The nanobody covered a largely helical patch of its target, a tail assembly chaperone from an uncultured Caudovirales phage. The patch mixed hydrophobic and polar side chains and included a loop bearing a phenylalanine.

Target sequence: MTDLSNFIPTSDTITVLLKNPTTDEYIKKDDGTEMSITVYATHSKEYKAAMHEQTNKRIAKAQKLKKNMTFSAEDIEAATIEIVAKTTKDWDVQFNKKSLKFSVAEAISLYEKLPFVREQVAEAQEDYTSFLKL

Starting nanobody: QVQLQESGGGLVQPGGSLRLSCAASGSTISNYNVGWYRQVPGKERELVATITSDGDTNFADSARGRFTISRGNAKNTVYLQMNNLKPEDTAVYYCWSARGLFLFLGTWGQGTQVTVSS

Predicted complex (target, then binder):
């Protein structure tokens, strides 16, 4: 018997194992372990807070500029990178053969340089079923 | 959540016209800002035209005077009318929509190919 309580998420984060976009194989560090990124799910308090902050800033800007609403592809990309970076909790990745220390600034840079990483992380954030115990 | 499906692309001669459609499902598109973008392989996606939920329109320099953008309320669809097409208009055309200023929640369609060649 399926109960509605079975659909309540059991976690607010997920650790994403990065895949090579060409081969679909897991990307590994020099020591043979997988590279990973841990992110907050879209239902989490942390994600919702980041969403509201970005939204409020854009509303305020639009009001000041009398709705000079630019929807350039660059603006769309920048907004997407920002939200994913600010909702990244931590990572275990190598760049230029060294462990890359996590910060939001480093996440913005990495997600800008490597869109496939950002895409894998964002897809995982939105997959509600990954946070269920079923 | 809104889903977008583009149509109306194809092969056309220089000077010809095409009308692209962005059909929305899952929500009423009139509440959304909608944009048309195009992408040539190996290049970044570029803005062509936008229409806000309030009806304000904007066009890239390359499209001004040749393209128009409009809404079809009865069909939950946004249209891009492209006139006087040139070979440099050849690209995959994508529809994008987002509510208000929520750019990161925007949705892209799958794209439709436009080819302008003799």
């Amino acid at each position: 018997m399926t109960d509605l309580s079975n659909f309540i998420p059991t976690s607010d984060t997920i650790t994403v194992l990065l895949k090579n976009p060409t081969t679909d194989e897991y990307i590994k560090k020099d020591d043979g372990t997988e590279m990973s990124i841990t992110v907050y799910a879209t239902h989490s308090k942390e994600y919702k807070a980041a969403m509201h902050e970005q939204t409020n800033k854009r509303i305020a800007k639009a009001q000041k500029l009398k709705k000079n609403m630019t929807f350039s592809a660059e603006d769309i990309e920048a907004a997407t990178i920002e939200i994913v970076a600010k909702t990244t909790k931590d990572w275990d990745v190598q760049f230029n053969k060294k462990s890359l220390k996590f910060s939001v600034a480093e996440a913005i840079s990495l997600y800008e340089k490597l869109p496939f990483v950002r895409e894998q992380v964002a897809e995982a954030q939105e997959d509600y079923t990954s946070f269920l115990k079923l | 959540q809104v889903q977008l499906q583009e149509s109306g692309g194809g092969l056309v001669q220089p000077g010809g016209s095409l009308r692209l459609s962005c059909a929305a499902s899952g929500s009423t598109i009139s509440n959304y800002n909608v944009g048309w973008y195009r992408q040539v392989p190996g290049k970044e996606r570029e803005l062509v035209a936008t229409i806000t939920s309030d009806g304000d329109t904007n066009f890239a320099d390359s499209a001004r005077g040749r393209f128009t953008i409009s809404r079809g309320n009865a069909k939950n669809t946004v249209y891009l009318q492209m006139n006087n097409l040139k070979p440099e208009d050849t690209a995959v055309y994508y529809c994008w929509s987002a509510r208000g200023l929520f750019l990161f929640l925007g949705t892209w369609g799958q794209g439709t190919q436009v080819t302008v060649s003799s």

Numbering runs sequentially along each chain, not by an antibody scheme. All structures and binding outcomes were computed, not measured.

At the start, the nanobody's CDR3 residues 101 to 104 lay against the target's helices and loop, while its Asn33, Tyr37, Thr50 and Trp96 gathered around target Phe71.

## Variant 1

F102L shrank a CDR3 residue that had touched only target Thr55. Computed binding went up sharply. Leu102 reached target Met51 and Gln54 as well, and the binder's Leu101 backbone gained a hydrogen bond to target Arg58. The smaller side chain probably fitted the helix better. This became the running best.

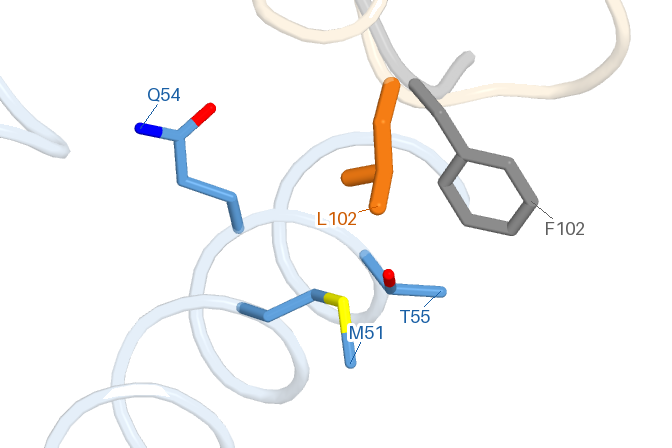
F102L beside target Met51, Gln54 and Thr55, with the old side chain gray, the new one orange and target residues blue. Dashes in these pictures mark polar contacts in a single prediction; the discussion ignores those that don't recur across predictions.

## Variant 2

N33V, G100P, L103I and L105M came together. Asn33, in CDR1, had touched target Phe71, and Leu103 had nestled among target Arg58, Phe71, Asp75, Ile76 and Ala79. Gly100 and Leu105 had no steady contacts.

The variant ranked better and became the running best. Val33 and Ile103 kept their predecessors' partners, and Met105 grazed target Met51. Pro100 met target Phe71 and took over the backbone hydrogen bond to Arg58, though Leu102 lost target Gln54 and Thr55. Proline may have stiffened CDR3, but this comparison could not apportion credit.

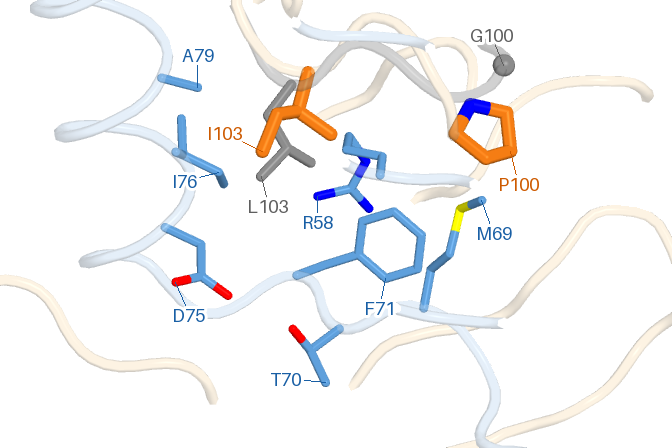
L103I and G100P near target Arg58, Phe71, Asp75, Ile76 and Ala79.

## Variant 3

T50R altered a CDR2 residue that brushed target Phe71, and L101W replaced a leucine resting on target Thr55, Ile59 and Met69. The result was a far poorer predicted binder, with no reliable placement on the target. Either bulky newcomer might have crowded the interface.

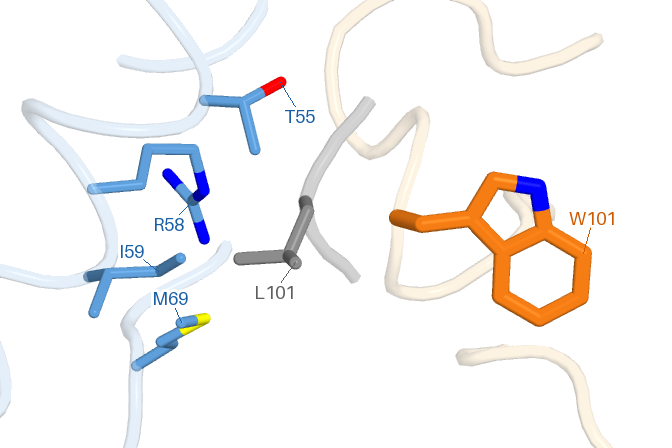
L101W laid onto the earlier design's pose, near target Thr55, Arg58, Ile59 and Met69.

## Variant 4

L101E put a negative charge where leucine had touched target Thr55, Ile59 and Met69. Computed binding went down steeply, and the complex could not be modelled with confidence. Lost hydrophobic contact may have been costly with CDR3 in this form.

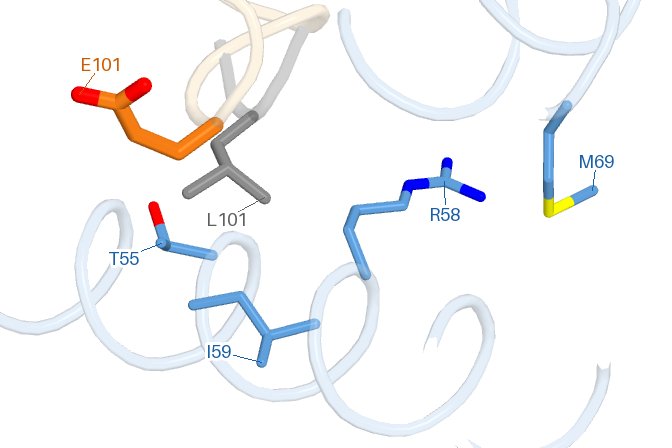
L101E with target Thr55, Arg58, Ile59 and Met69.

## Variant 5

I103R replaced the isoleucine lodged among target Arg58, Phe71, Asp75, Ile76 and Ala79. It ranked far worse and gave no trustworthy pose. A long, charged side chain probably suited this mostly hydrophobic pocket poorly.

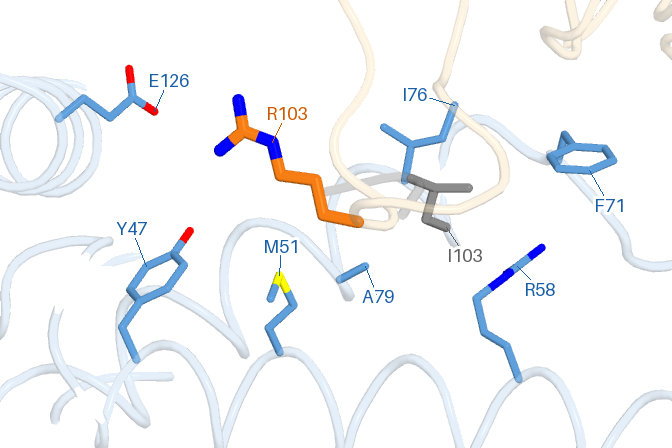
I103R laid onto the earlier design's pose, near target Arg58, Phe71, Ile76 and Ala79.

## Variant 6

V33N restored the original asparagine where valine had touched target Phe71. The mutation was predicted to diminish binding greatly. Asn33 still met Phe71, but Pro100 lost both that ring and its bond to target Arg58, and Leu101 lost target Met69. Valine therefore mattered here, perhaps by holding Phe71 where CDR3 could reach it.

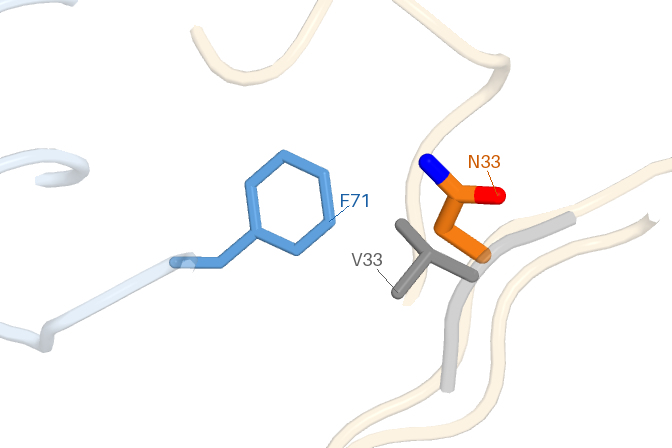
V33N beside target Phe71.

## Variant 7

I103D placed a short acid where isoleucine had filled the pocket between target Arg58, Phe71, Asp75, Ile76 and Ala79. Computed binding went far down, leaving the pose uncertain. Both charges had now fared badly, suggesting that burying a charge cost more than pairing with target Arg58 or Asp75 could repay.

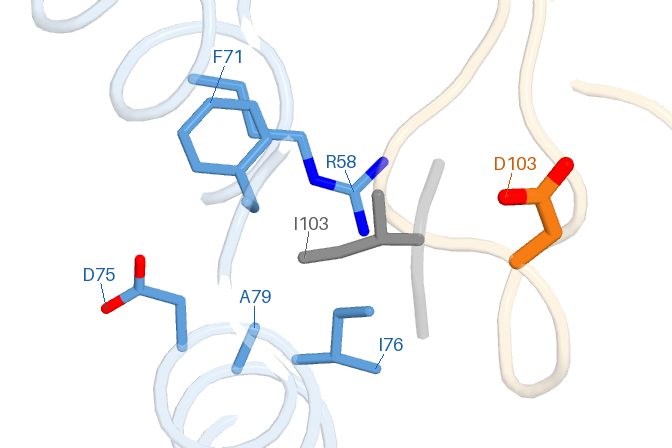
I103D among target Arg58, Phe71, Asp75, Ile76 and Ala79.

## Variant 8

L101F and F104W enlarged two CDR3 residues. Leu101 had touched target Thr55, Ile59 and Met69, and Phe104 had covered target Met51, Gln54, Ala79 and Ile83.

This was a much poorer predicted binder. Phe101 traded target Thr55 for Arg58 and Ala62, and Trp104 added target Thr55 and Thr80. However, Pro100 lost its hold on target Arg58 and Phe71, and Leu102 left target Met51. The larger rings apparently gained contacts by displacing their neighbours.

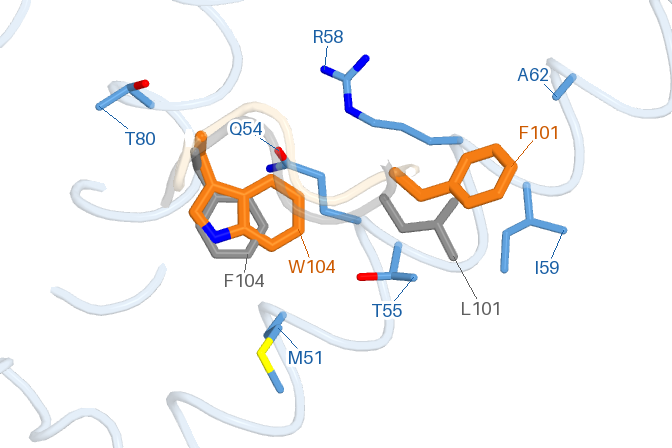
F104W and L101F near target Met51, Gln54, Thr55, Arg58, Ile59, Ala62 and Thr80.

## Variant 9

W96F, P100V, L102W and I103V reworked CDR3. On the target, Trp96 had touched Phe71 and Ile76, Pro100 had engaged Arg58 and Phe71, Leu102 had met Met51, and Ile103 had filled its pocket. The variant ranked much worse. With no dependable pose, the cause could not be traced to one mutation.

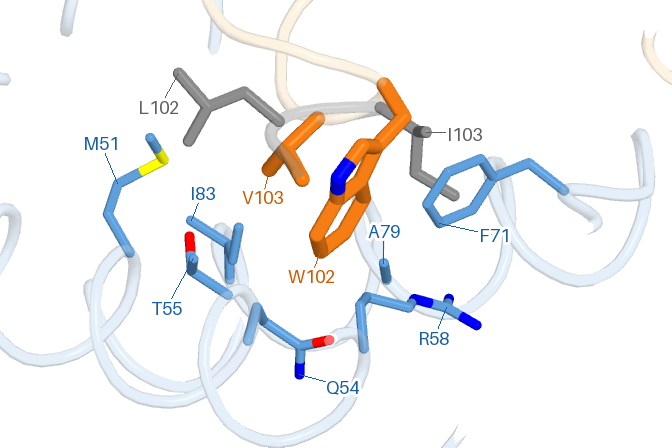
I103V and L102W near target Met51, Gln54, Arg58, Phe71 and Ala79.

## Variant 10

L101E returned, paired with F104G. Leu101 had rested on target Thr55, Ile59 and Met69, and Phe104 on target Met51, Gln54, Ala79 and Ile83.

Computed binding went up, making this the running best. Glu101 kept target Thr55 and Ile59. The backbones of Gly104 and Ile103 both hydrogen-bonded to target Gln54, which Leu102 also touched again, and Met105 reached target Tyr47.

Only F104G separated this design from variant 4, so glycine made the difference when Glu101 was present. Removing the ring probably let the backbone approach the helix. Whether glutamate itself helped remained unknown, since F104G was never tried without it.

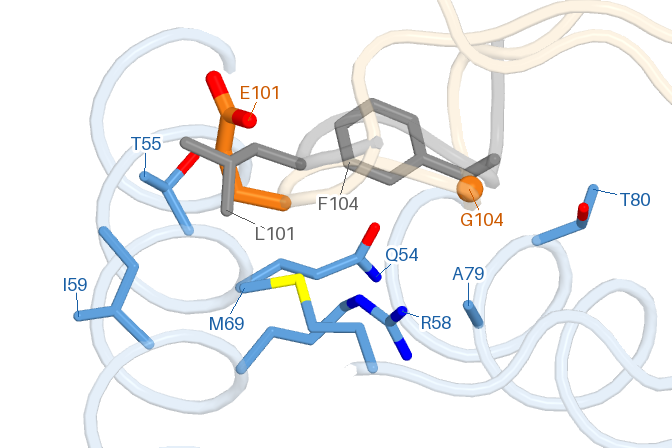
F104G and L101E near target Gln54, Thr55, Arg58, Ile59 and Ala79.

## Variant 11

P100I, E101A, L102F and I103F replaced four consecutive residues. Their target partners had been Arg58 and Phe71 for Pro100, Thr55 and Ile59 for Glu101, Met51 and Gln54 for Leu102, and the pocket plus Gln54 for Ile103.

The set was predicted to diminish binding severely. Ala101 gained a backbone bond to target Thr55, but Ile100 and Phe103 both lost target Arg58, and both new phenylalanines lost target Gln54. The loop seemed to have slipped from its polar anchors.

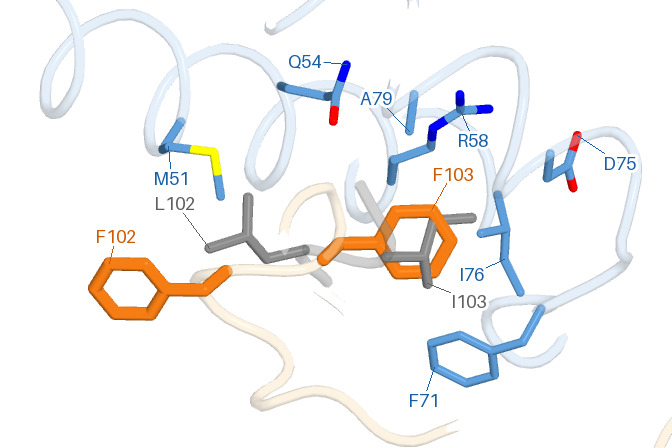
I103F and L102F near target Met51, Gln54, Arg58, Phe71 and Ile76.

## Variant 12

W96E, L102I, I103V and M105D came next. Trp96 had touched target Phe71 and Ile76, Leu102 target Met51 and Gln54, Ile103 the pocket, and Met105 target Tyr47 and Met51. Computed binding went down heavily, and no convincing pose emerged. Two acids facing hydrophobic surfaces were plausible causes, though neither was tested alone.

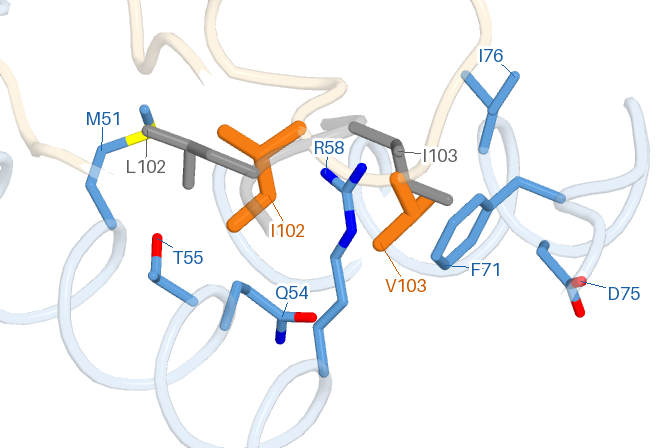
I103V and L102I near target Met51, Gln54, Arg58, Phe71 and Ile76.

## Variant 13

E101R reversed the charge beside target Thr55 and Ile59, while I103F put a ring where isoleucine had filled the pocket beside target Phe71. The pair ranked far worse, with no reliable pose to show why.

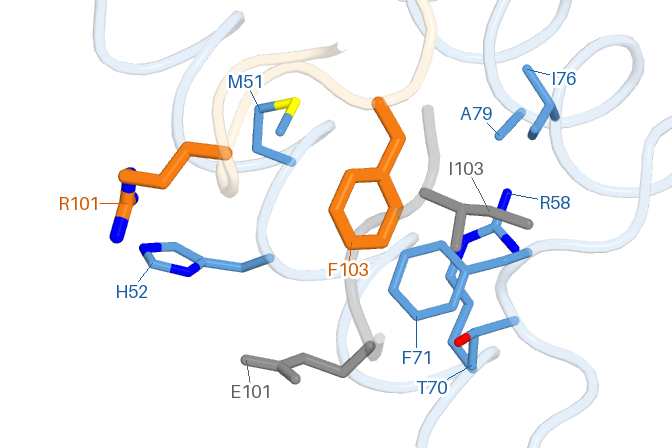
I103F and E101R near target Arg58, Phe71, Ile76 and Ala79.

## Variant 14

E101R alone replaced the glutamate touching target Thr55 and Ile59. It made a poorer predicted binder. Arg101 kept both partners and added target Arg58, and Met105 reached target Ile83, but Leu102 lost target Gln54. Repulsion between the arginines may have contributed. The steeper drop in variant 13 suggested that Phe103 had done additional harm.

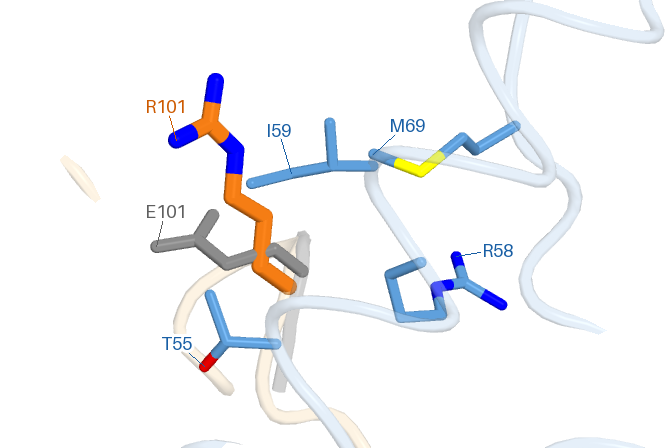
E101R beside target Thr55, Arg58, Ile59 and Met69.

## Variant 15

V33Y and W96V changed two partners of target Phe71, E101W changed the residue on target Thr55 and Ile59, and I103H changed the pocket's occupant. Computed binding went down dramatically, and the nanobody's position was uncertain. Any of these changes in shape could have spoiled the fit.

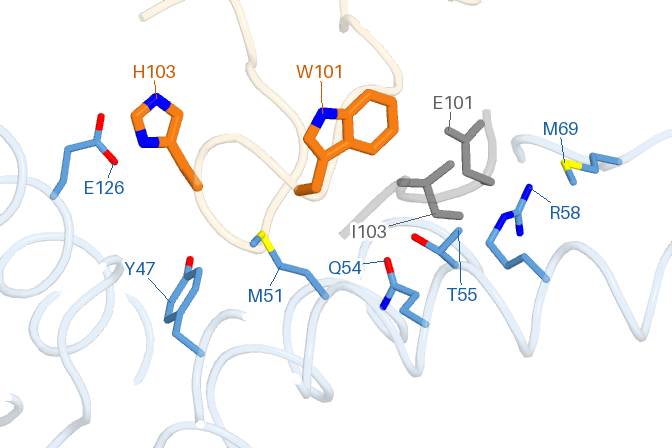
I103H and E101W laid onto the earlier design's pose, near target Gln54, Thr55, Arg58 and Met69.

## Variant 16

V33F enlarged the valine against target Phe71. The variant ranked much worse. Phe33 kept Phe71 and added target Thr70, and the binder's Arg45 and Asn58 made new contacts, but the backbone bonds from Pro100 to target Arg58 and from Ile103 to target Gln54 disappeared. The ring probably shifted the nanobody, loosening CDR3.

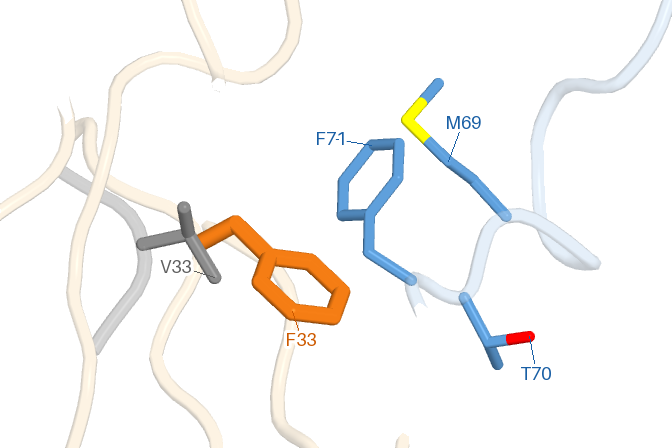
V33F beside target Met69, Thr70 and Phe71.

## Variant 17

V33T and W96Y altered residues touching target Phe71, while L102G and M105G removed side chains that had covered target Met51 and, respectively, Gln54 and Tyr47. The combination was a far poorer predicted binder, without a credible pose. Lost hydrophobic contact and a floppier loop were both possible reasons.

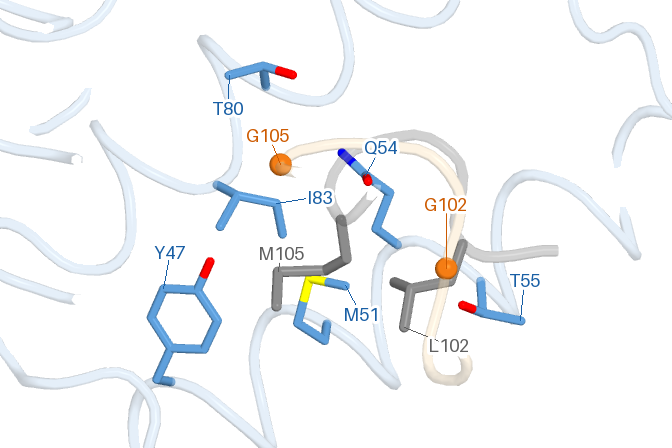
M105G and L102G near target Tyr47, Met51, Gln54 and Thr55.

## What the predictions favored

Variant 10 was the overall best. It carried N33V, G100P, L101E, F102L, L103I, F104G and L105M, ranked far better than the start, and had a confidently predicted interface.

Final nanobody: QVQLQESGGGLVQPGGSLRLSCAASGSTISNYVVGWYRQVPGKERELVATITSDGDTNFADSARGRFTISRGNAKNTVYLQMNNLKPEDTAVYYCWSARPELIGMGTWGQGTQVTVSS

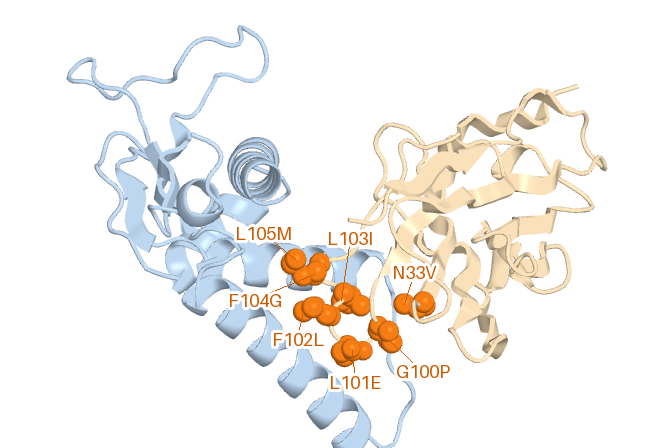
The final complex, with the target pale blue, the binder pale orange and side chains that differ from the start as orange spheres.

The predictions favored a hydrophobic surround for target Phe71, supplied by the binder's Val33, Trp96, Pro100 and Ile103. Framework Tyr37 hydrogen-bonded to the Phe71 backbone and, with Trp108, covered target Ile76, although neither binder residue was varied.

Along the helix, they favored medium-sized nonpolar side chains, with Leu102 and Met105 on target Met51. They also favored a CDR3 backbone close enough to hydrogen-bond, through Pro100 to target Arg58 and through Ile103 and Gly104 to target Gln54. Glutamate at binder position 101 was preferred to arginine, but fared well only alongside Gly104.

The choices to avoid were either charge at binder position 103, asparagine or phenylalanine at 33, and probably large rings at 101 to 104. Extra contacts from bigger side chains did not improve predicted binding when the backbone hydrogen bonds were lost.